# Swapping nanobody residues against a bacterial response regulatory domain

The target is a bacterial response regulatory domain-containing protein.

Target sequence: MEKKQAPLHALVLDADPALSRRVAHSLSEKDYMVVTASSKEEALNMLKAQSIQLAVLGNPTKDGSCFDLLKDFVKTSPLTSLILISDAPGKEIHEKAEGFGILGHVSRSYSPEEIQKLLEKFERINQLL

Starting nanobody, numbered sequentially rather than by an antibody scheme: EVQLVESGGGLVQPGGSLRLSCAASGRTDSILAMGWFRQAPGKGRELVASIIFFKGSTYYPDSVEGRFTISRDNAKRMVYLQMNSLRAEDTAVYYCAAIVKGGGKYQYNYWGQGTQVTVSS

Computed backbone of the complex, before any changes:
Amino acid sequence: MEKKQAPLHALVLDADPALSRRVAHSLSEKDYMVVTASSKEEALNMLKAQSIQLAVLGNPTKDGSCFDLLKDFVKTSPLTSLILISDAPGKEIHEKAEGFGILGHVSRSYSPEEIQKLLEKFERINQLL
Amino acid sequence: EVQLVESGGGLVQPGGSLRLSCAASGRTDSILAMGWFRQAPGKGRELVASIIFFKGSTYYPDSVEGRFTISRDNAKRMVYLQMNSLRAEDTAVYYCAAIVKGGGKYQYNYWGQGTQVTVSS
Repeated sequence: MEKKQAPLHALVLDADPALSRRVAHSLSEKDYMVVTASSKEEALNMLKAQSIQLAVLGNPTKDGSCFDLLKDFVKTSPLTSLILISDAPGKEIHEKAEGFGILGHVSRSYSPEEIQKLLEKFERINQLL
Repeated sequence: EVQLVESGGGLVQPGGSLRLSCAASGRTDSILAMGWFRQAPGKGRELVASIIFFKGSTYYPDSVEGRFTISRDNAKRMVYLQMNSLRAEDTAVYYCAAIVKGGGKYQYNYWGQGTQVTVSS
């Protein structure tokens, strides 16, 4: 008899704390255990310290780009699924993120509806792990 | 358990190319990701390429990006490292490694014995 309902852990990173709180709140309502980070260094330390299955990545600084996070996240935690928070055009997201296997992206205006299909995809993938 | 065996190392001139192969055997359906590491004399091990099977994502450090390519033959349970435009600083023992399900943290828990690559004029 197996317990299959262990909570899934998510990390939310954006330099804007209001955006991070909105994303984290919507994930918490879906029973994720959520930690937030406001910098790349903080997020990478969290990845090293605990098992995190999902990362939702916005800008690491007010002038920085979520795309600059991808190499370090794939290096540090290769099995973590990635969703971007970005208003970049779809062509730019495709070009800059395609090789890193992201699930997709949500806008910086963020609403909970945007992430729902991505979470369904994530949960199917996570069952394989 | 998983066994990994590297091949394809050798002596090559600067600017040349080599293709390393890693054959996996045993419980290969439990492999989630594979990577190539190298270790030069007096240095620690350095990840130079990885591929995550369930999402196809790859990673390369800046020192090799654009020159090295990791690829996978799923049917044969083979992973390759194509190394182009080789330089003297690429001289190292190259190891194939795998992340196998059940190892806890996201760590490479199975390793090959290594294959020597020497780039020398």

Every structure and binding outcome here is computed, not measured.

## 1. Gly56Ala

What does Gly56Ala do in the binder's CDR2, where glycine only grazes target Gly99?

The swap is predicted to strengthen binding, and this variant becomes the parent sequence. Ala56 forms a backbone hydrogen bond with target Gly101, perhaps because alanine restricts the loop's flexibility. Binder Tyr106 loses its contacts with target Ile52 and Ser77.

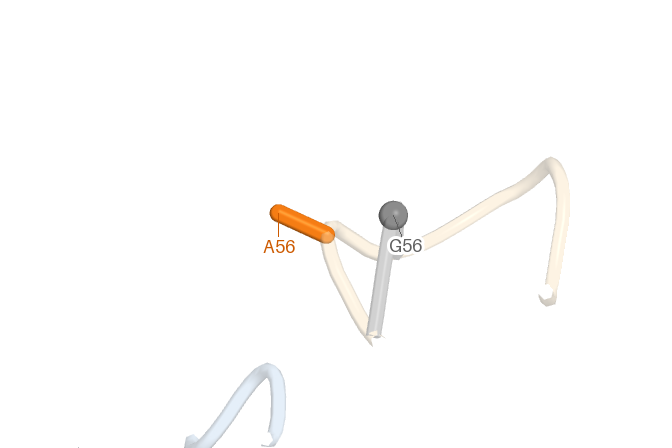
Gly56Ala, with old in gray and new in orange; target residues, blue in other close-ups, are too distant to appear. Throughout, dashed lines are the polar contacts of just the one model drawn; the text goes by what most predictions agree on, which may be fewer bonds.

## 2. Tyr59Phe

Binder Tyr59, in CDR2, rests against target Lys71 and Lys75. What follows when Tyr59Phe removes its hydroxyl?

Predicted affinity is lower. Phe59 still touches both lysines, while binder Ala56 loses its backbone bond. The hydroxyl may suit these polar surroundings, though it has no modelled hydrogen bond to the target.

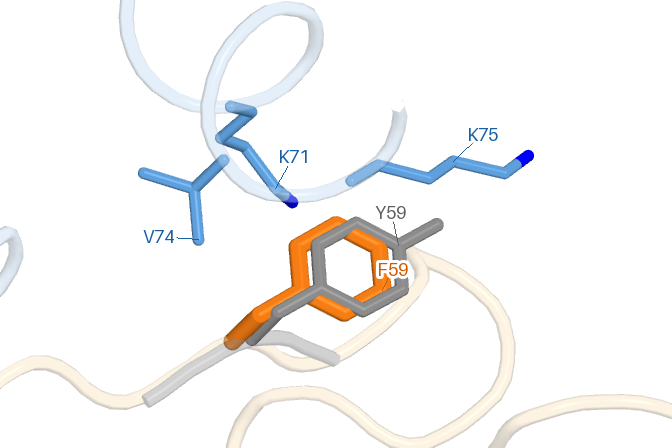
Tyr59Phe beside target Lys71, Val74 and Lys75.

## 3. Tyr106Phe

How does Tyr106Phe fare in CDR3, where the binder's ring meets target Leu79?

The variant ranks about the same and is not kept. Phe106 preserves the contact, suggesting this hydroxyl is dispensable. Binder Ala56 again loses its bond, so that loss alone need not be costly.

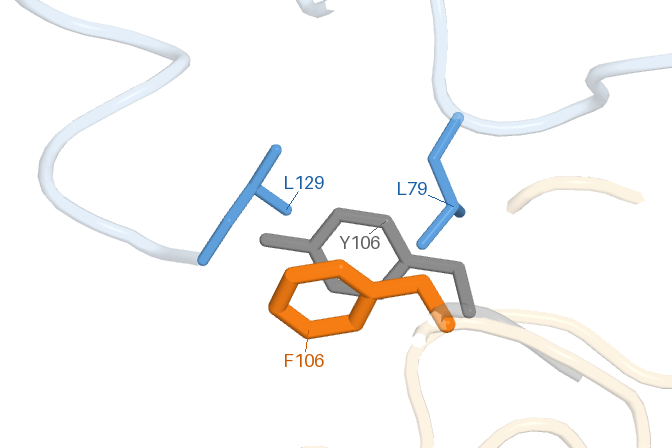
Tyr106Phe near target Leu79 and Leu129.

## 4. Ser57Asp and Tyr59His

Binder Ser57 touches target Phe100 and hydrogen-bonds to its backbone, while Tyr59 lies against target Lys71 and Lys75. What comes of pairing Ser57Asp with Tyr59His?

The predicted effect is strongly negative. No reliable bound arrangement emerges, so the new contacts are unknown. Burying aspartate near backbone carbonyls could be costly, but neither swap can be blamed separately.

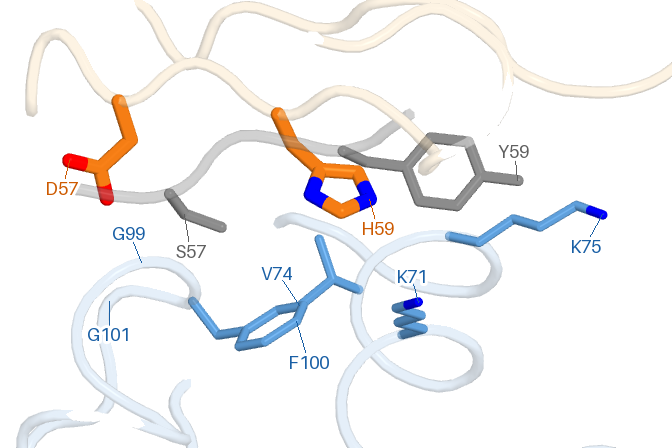
Ser57Asp and Tyr59His among target Lys71, Lys75, Phe100 and their neighbors.

## 5. Phe54Arg and Lys55His

In CDR2, Phe54 nestles against target Leu79, Ile125 and Leu129, and binder Lys55 hydrogen-bonds to the backbone of target Pro78 and Thr80. How do Phe54Arg and Lys55His act together?

This variant ranks far lower and cannot be placed on the target with confidence. Charged arginine probably suits the hydrophobic patch poorly, although losing lysine's bonds may also matter.

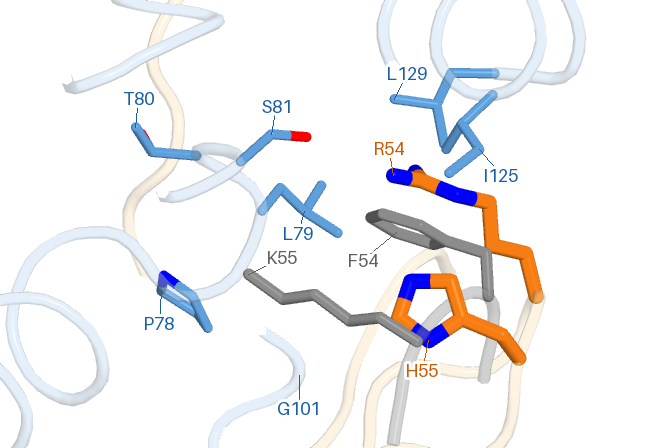
Phe54Arg and Lys55His with target residues including Leu79, Thr80, Ile125 and Leu129.

## 6. Ser57Ile

What happens when Ser57Ile replaces the binder serine that bonds to the backbone of target Phe100?

The swap is predicted to weaken binding. Ile57 touches target Phe100 and Gly101 without that bond, and binder Ala56, Thr58 and Tyr60 lose their backbone bonds to the target. Despite new contacts with target Val74 and Gln53 elsewhere, the branched side chain seems to disturb CDR2's alignment.

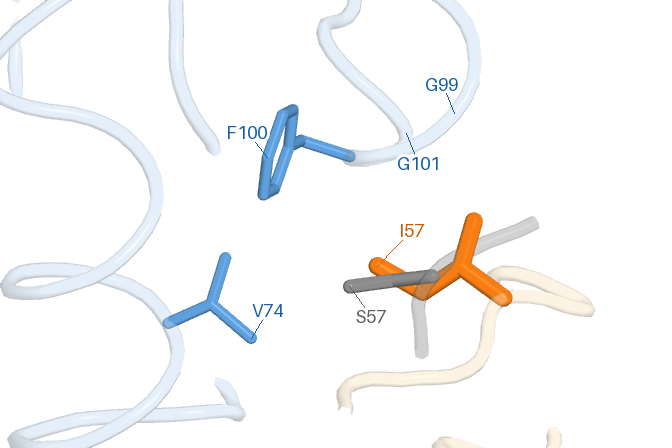
Ser57Ile beside target Val74, Gly99, Phe100 and Gly101.

## 7. Lys55Asn

Binder Lys55 reaches the backbone of target Pro78 and Thr80. What is the effect of Lys55Asn?

Predicted affinity is lower. Asn55 merely brushes target Gly101, and binder Ala56 and Ser57 lose their hydrogen bonds too. Asparagine is probably too short to reach the carbonyls available to lysine.

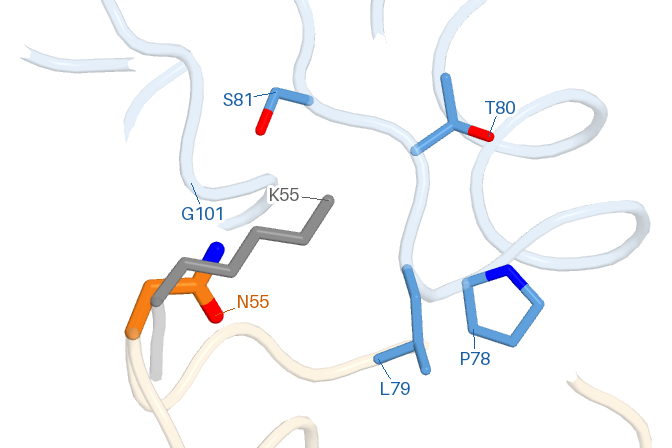
Lys55Asn near target Pro78 through Ser81 and Gly101.

## 8. Leu32Lys

In the binder's CDR1, Leu32 sits against target Leu79 and Leu129. How does Leu32Lys compare?

It ranks lower than the parent sequence. Lys32 keeps both contacts, binder Gly104 gains a hydrogen bond to target Ser51, and binder Ala56 loses its bond. A likely cost is placing a charge beside two leucines.

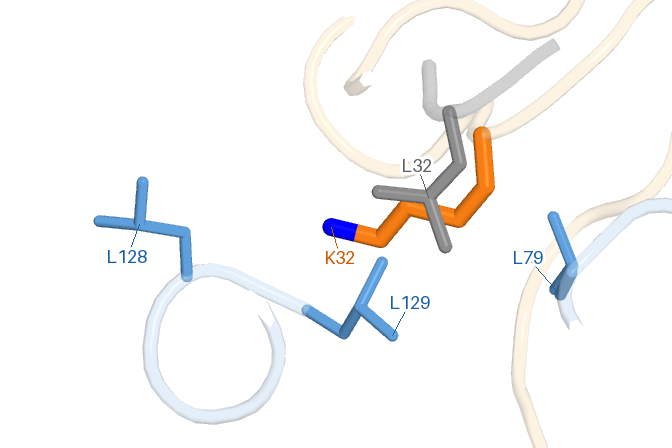
Leu32Lys facing target Leu79, Leu128 and Leu129.

## 9. Thr58Tyr and Lys101Arg

Binder Thr58 pairs backbones with target Gly99. In CDR3, Lys101 bonds to the backbone of target Leu128 and touches Leu129. What do Thr58Tyr and Lys101Arg do jointly?

The predicted effect is positive, and both enter the parent sequence. Each position keeps its contacts, and Tyr58 also lies against target Gly99, although binder Ala56 loses its bond. Glycine's exposed backbone may offer the ring a flat surface, but either swap could account for the gain.

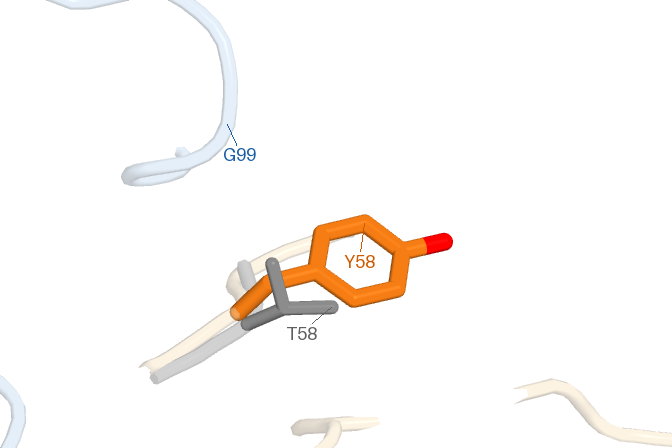
Thr58Tyr next to target Gly99.

## 10. Tyr59Phe and Arg101Leu

Binder Tyr59 contacts target Lys71 and Lys75, and binder Arg101 engages target Leu128 and Leu129. Where does Tyr59Phe with Arg101Leu rank?

Lower than the new parent sequence. Phe59 retains its packing, while Leu101 touches Leu129 but cannot replace the hydrogen bond to Leu128. Tyr59Phe was already unfavorable alone, so leucine's share is uncertain.

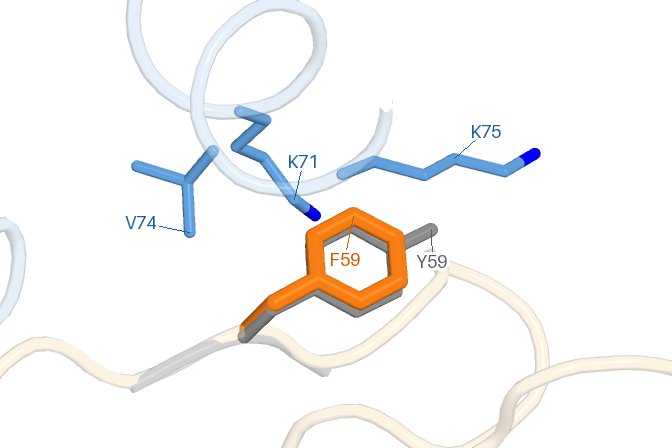
Tyr59Phe with target Lys71, Val74 and Lys75.

## 11. Tyr58Asp

What does Tyr58Asp change, given that the binder's tyrosine both covers target Gly99 and shares a backbone bond with it?

Predicted affinity is much lower. Asp58 keeps the bond but not the packing. Binder Lys55 and Ile99 lose contact with target Pro78, though binder Ala56 regains its bond. Since threonine also lacked the packing, the added charge may contribute alongside the missing ring.

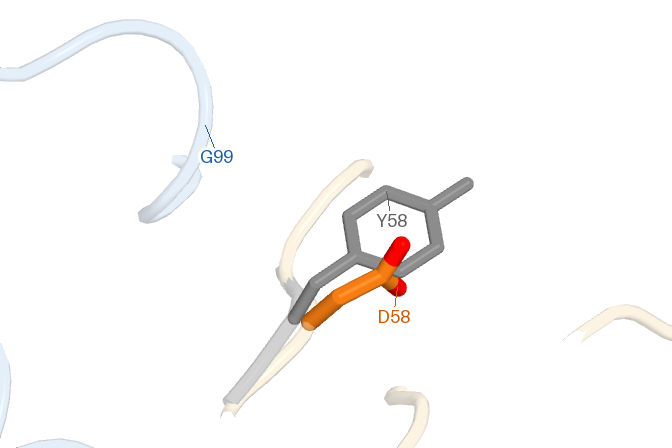
Tyr58Asp beside target Gly99.

## 12. Tyr59Ile

How does Tyr59Ile affect the spot where the binder's ring lies along target Lys71 and Lys75?

It is predicted to weaken binding sharply. Ile59 touches target Val74 and Lys75 but leaves Lys71. Binder Tyr60 loses its backbone bond to that lysine, and binder Ile99 separates from target Pro78. A flat ring may hold Lys71 in place as a branched chain cannot.

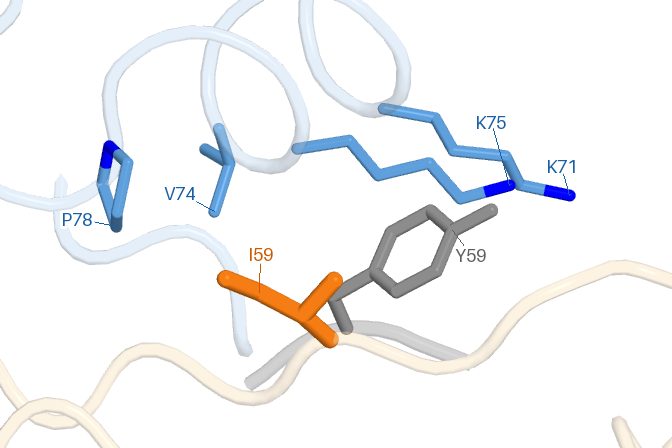
Tyr59Ile among target Lys71, Val74, Lys75 and Pro78.

## 13. Phe54Tyr and Ser57Asp

Binder Phe54 meets target Leu79, Ile125 and Leu129, and binder Ser57 bonds to target Phe100. What results from Phe54Tyr plus Ser57Asp?

The variant ranks far lower, with no trustworthy model of the complex. Both variants carrying Asp57 behave this way, which casts suspicion on it, but a hydroxyl in the hydrophobic patch could also hurt.

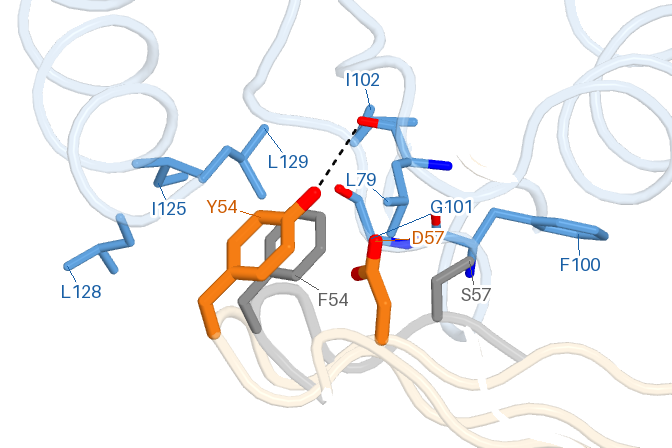
Phe54Tyr and Ser57Asp with target residues including Leu79, Phe100, Ile125 and Leu129.

## 14. Ile52Val

In the binder's CDR2, Ile52 leans on target Pro78. What happens when Ile52Val trims one carbon?

Predicted affinity is higher, and the swap joins the parent sequence. Val52 touches both Pro78 and Leu79. Target Gly101 gains contact with binder Lys55 and regains its bond to Ala56, while binder Ile99 leaves target Pro78. The smaller side chain may let CDR2 settle closer.

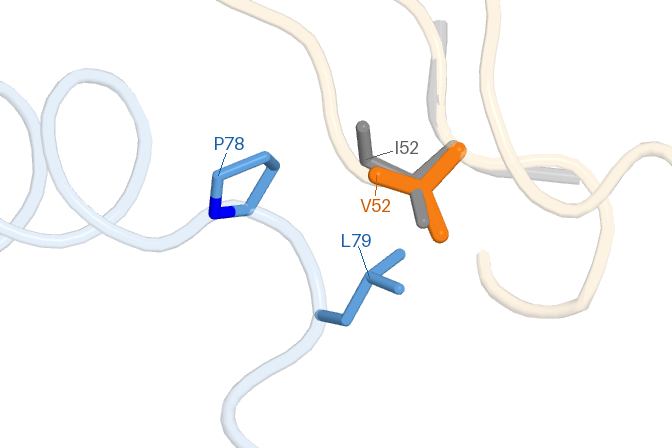
Ile52Val against target Pro78 and Leu79.

## 15. Ser57Arg and Arg101Asn

Binder Ser57 bonds to target Phe100, while binder Arg101 bonds to target Leu128 and touches Leu129. How do Ser57Arg and Arg101Asn fare together?

Predicted affinity is essentially unchanged, so the parent sequence stays. Arg57 contacts target Val74, Leu82 and Phe100 and bonds to the backbone of Pro78, Thr80 and Phe100. Asn101 hardly reaches Leu129. Binder Lys55 trades target Thr80 and Gly101 for Ser81, and binder Tyr106 picks up target Leu129. Gains and losses may cancel.

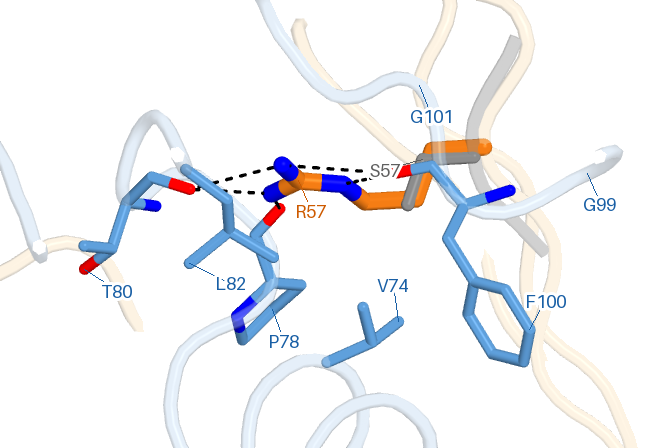
Ser57Arg surrounded by target residues including Val74, Pro78, Thr80, Leu82 and Phe100.

## What do the predictions favor?

Variant 14 is the best overall, ranking far higher than the start with Ile52Val, Gly56Ala, Thr58Tyr and Lys101Arg.

Final sequence: EVQLVESGGGLVQPGGSLRLSCAASGRTDSILAMGWFRQAPGKGRELVASIVFFKASYYYPDSVEGRFTISRDNAKRMVYLQMNSLRAEDTAVYYCAAIVRGGGKYQYNYWGQGTQVTVSS

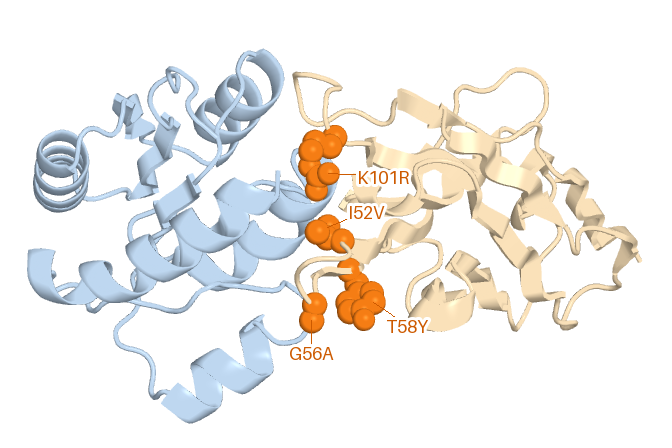
The final complex, with the target pale blue, the binder pale orange and changed side chains as orange spheres.

The predictions favor a CDR2 fitted closely to the target's backbone from Gly99 to Gly101, using alanine at 56, serine at 57 and tyrosine at 58. Arginine may also serve at 57. Compact Val52 fits against target Pro78 and Leu79, and the binder's long Lys55 reaches the backbone of target Thr80.

The target's hydrophobic patch of Leu79, Ile125 and Leu129 appears to want nonpolar partners, here binder Leu32 and Phe54, with a long hydrogen-bond donor at binder position 101 along its edge. Target Lys71 and Lys75 favor tyrosine at binder position 59, while framework Asp62 and Glu65 form salt bridges with Lys71.

In the binder, the predictions disfavor lysine at 32, asparagine at 55, isoleucine at 57, aspartate at 58, and removing the ring or hydroxyl of Tyr59. Aspartate at 57 and polar replacements for Phe54 also look risky, though that evidence comes only from paired swaps.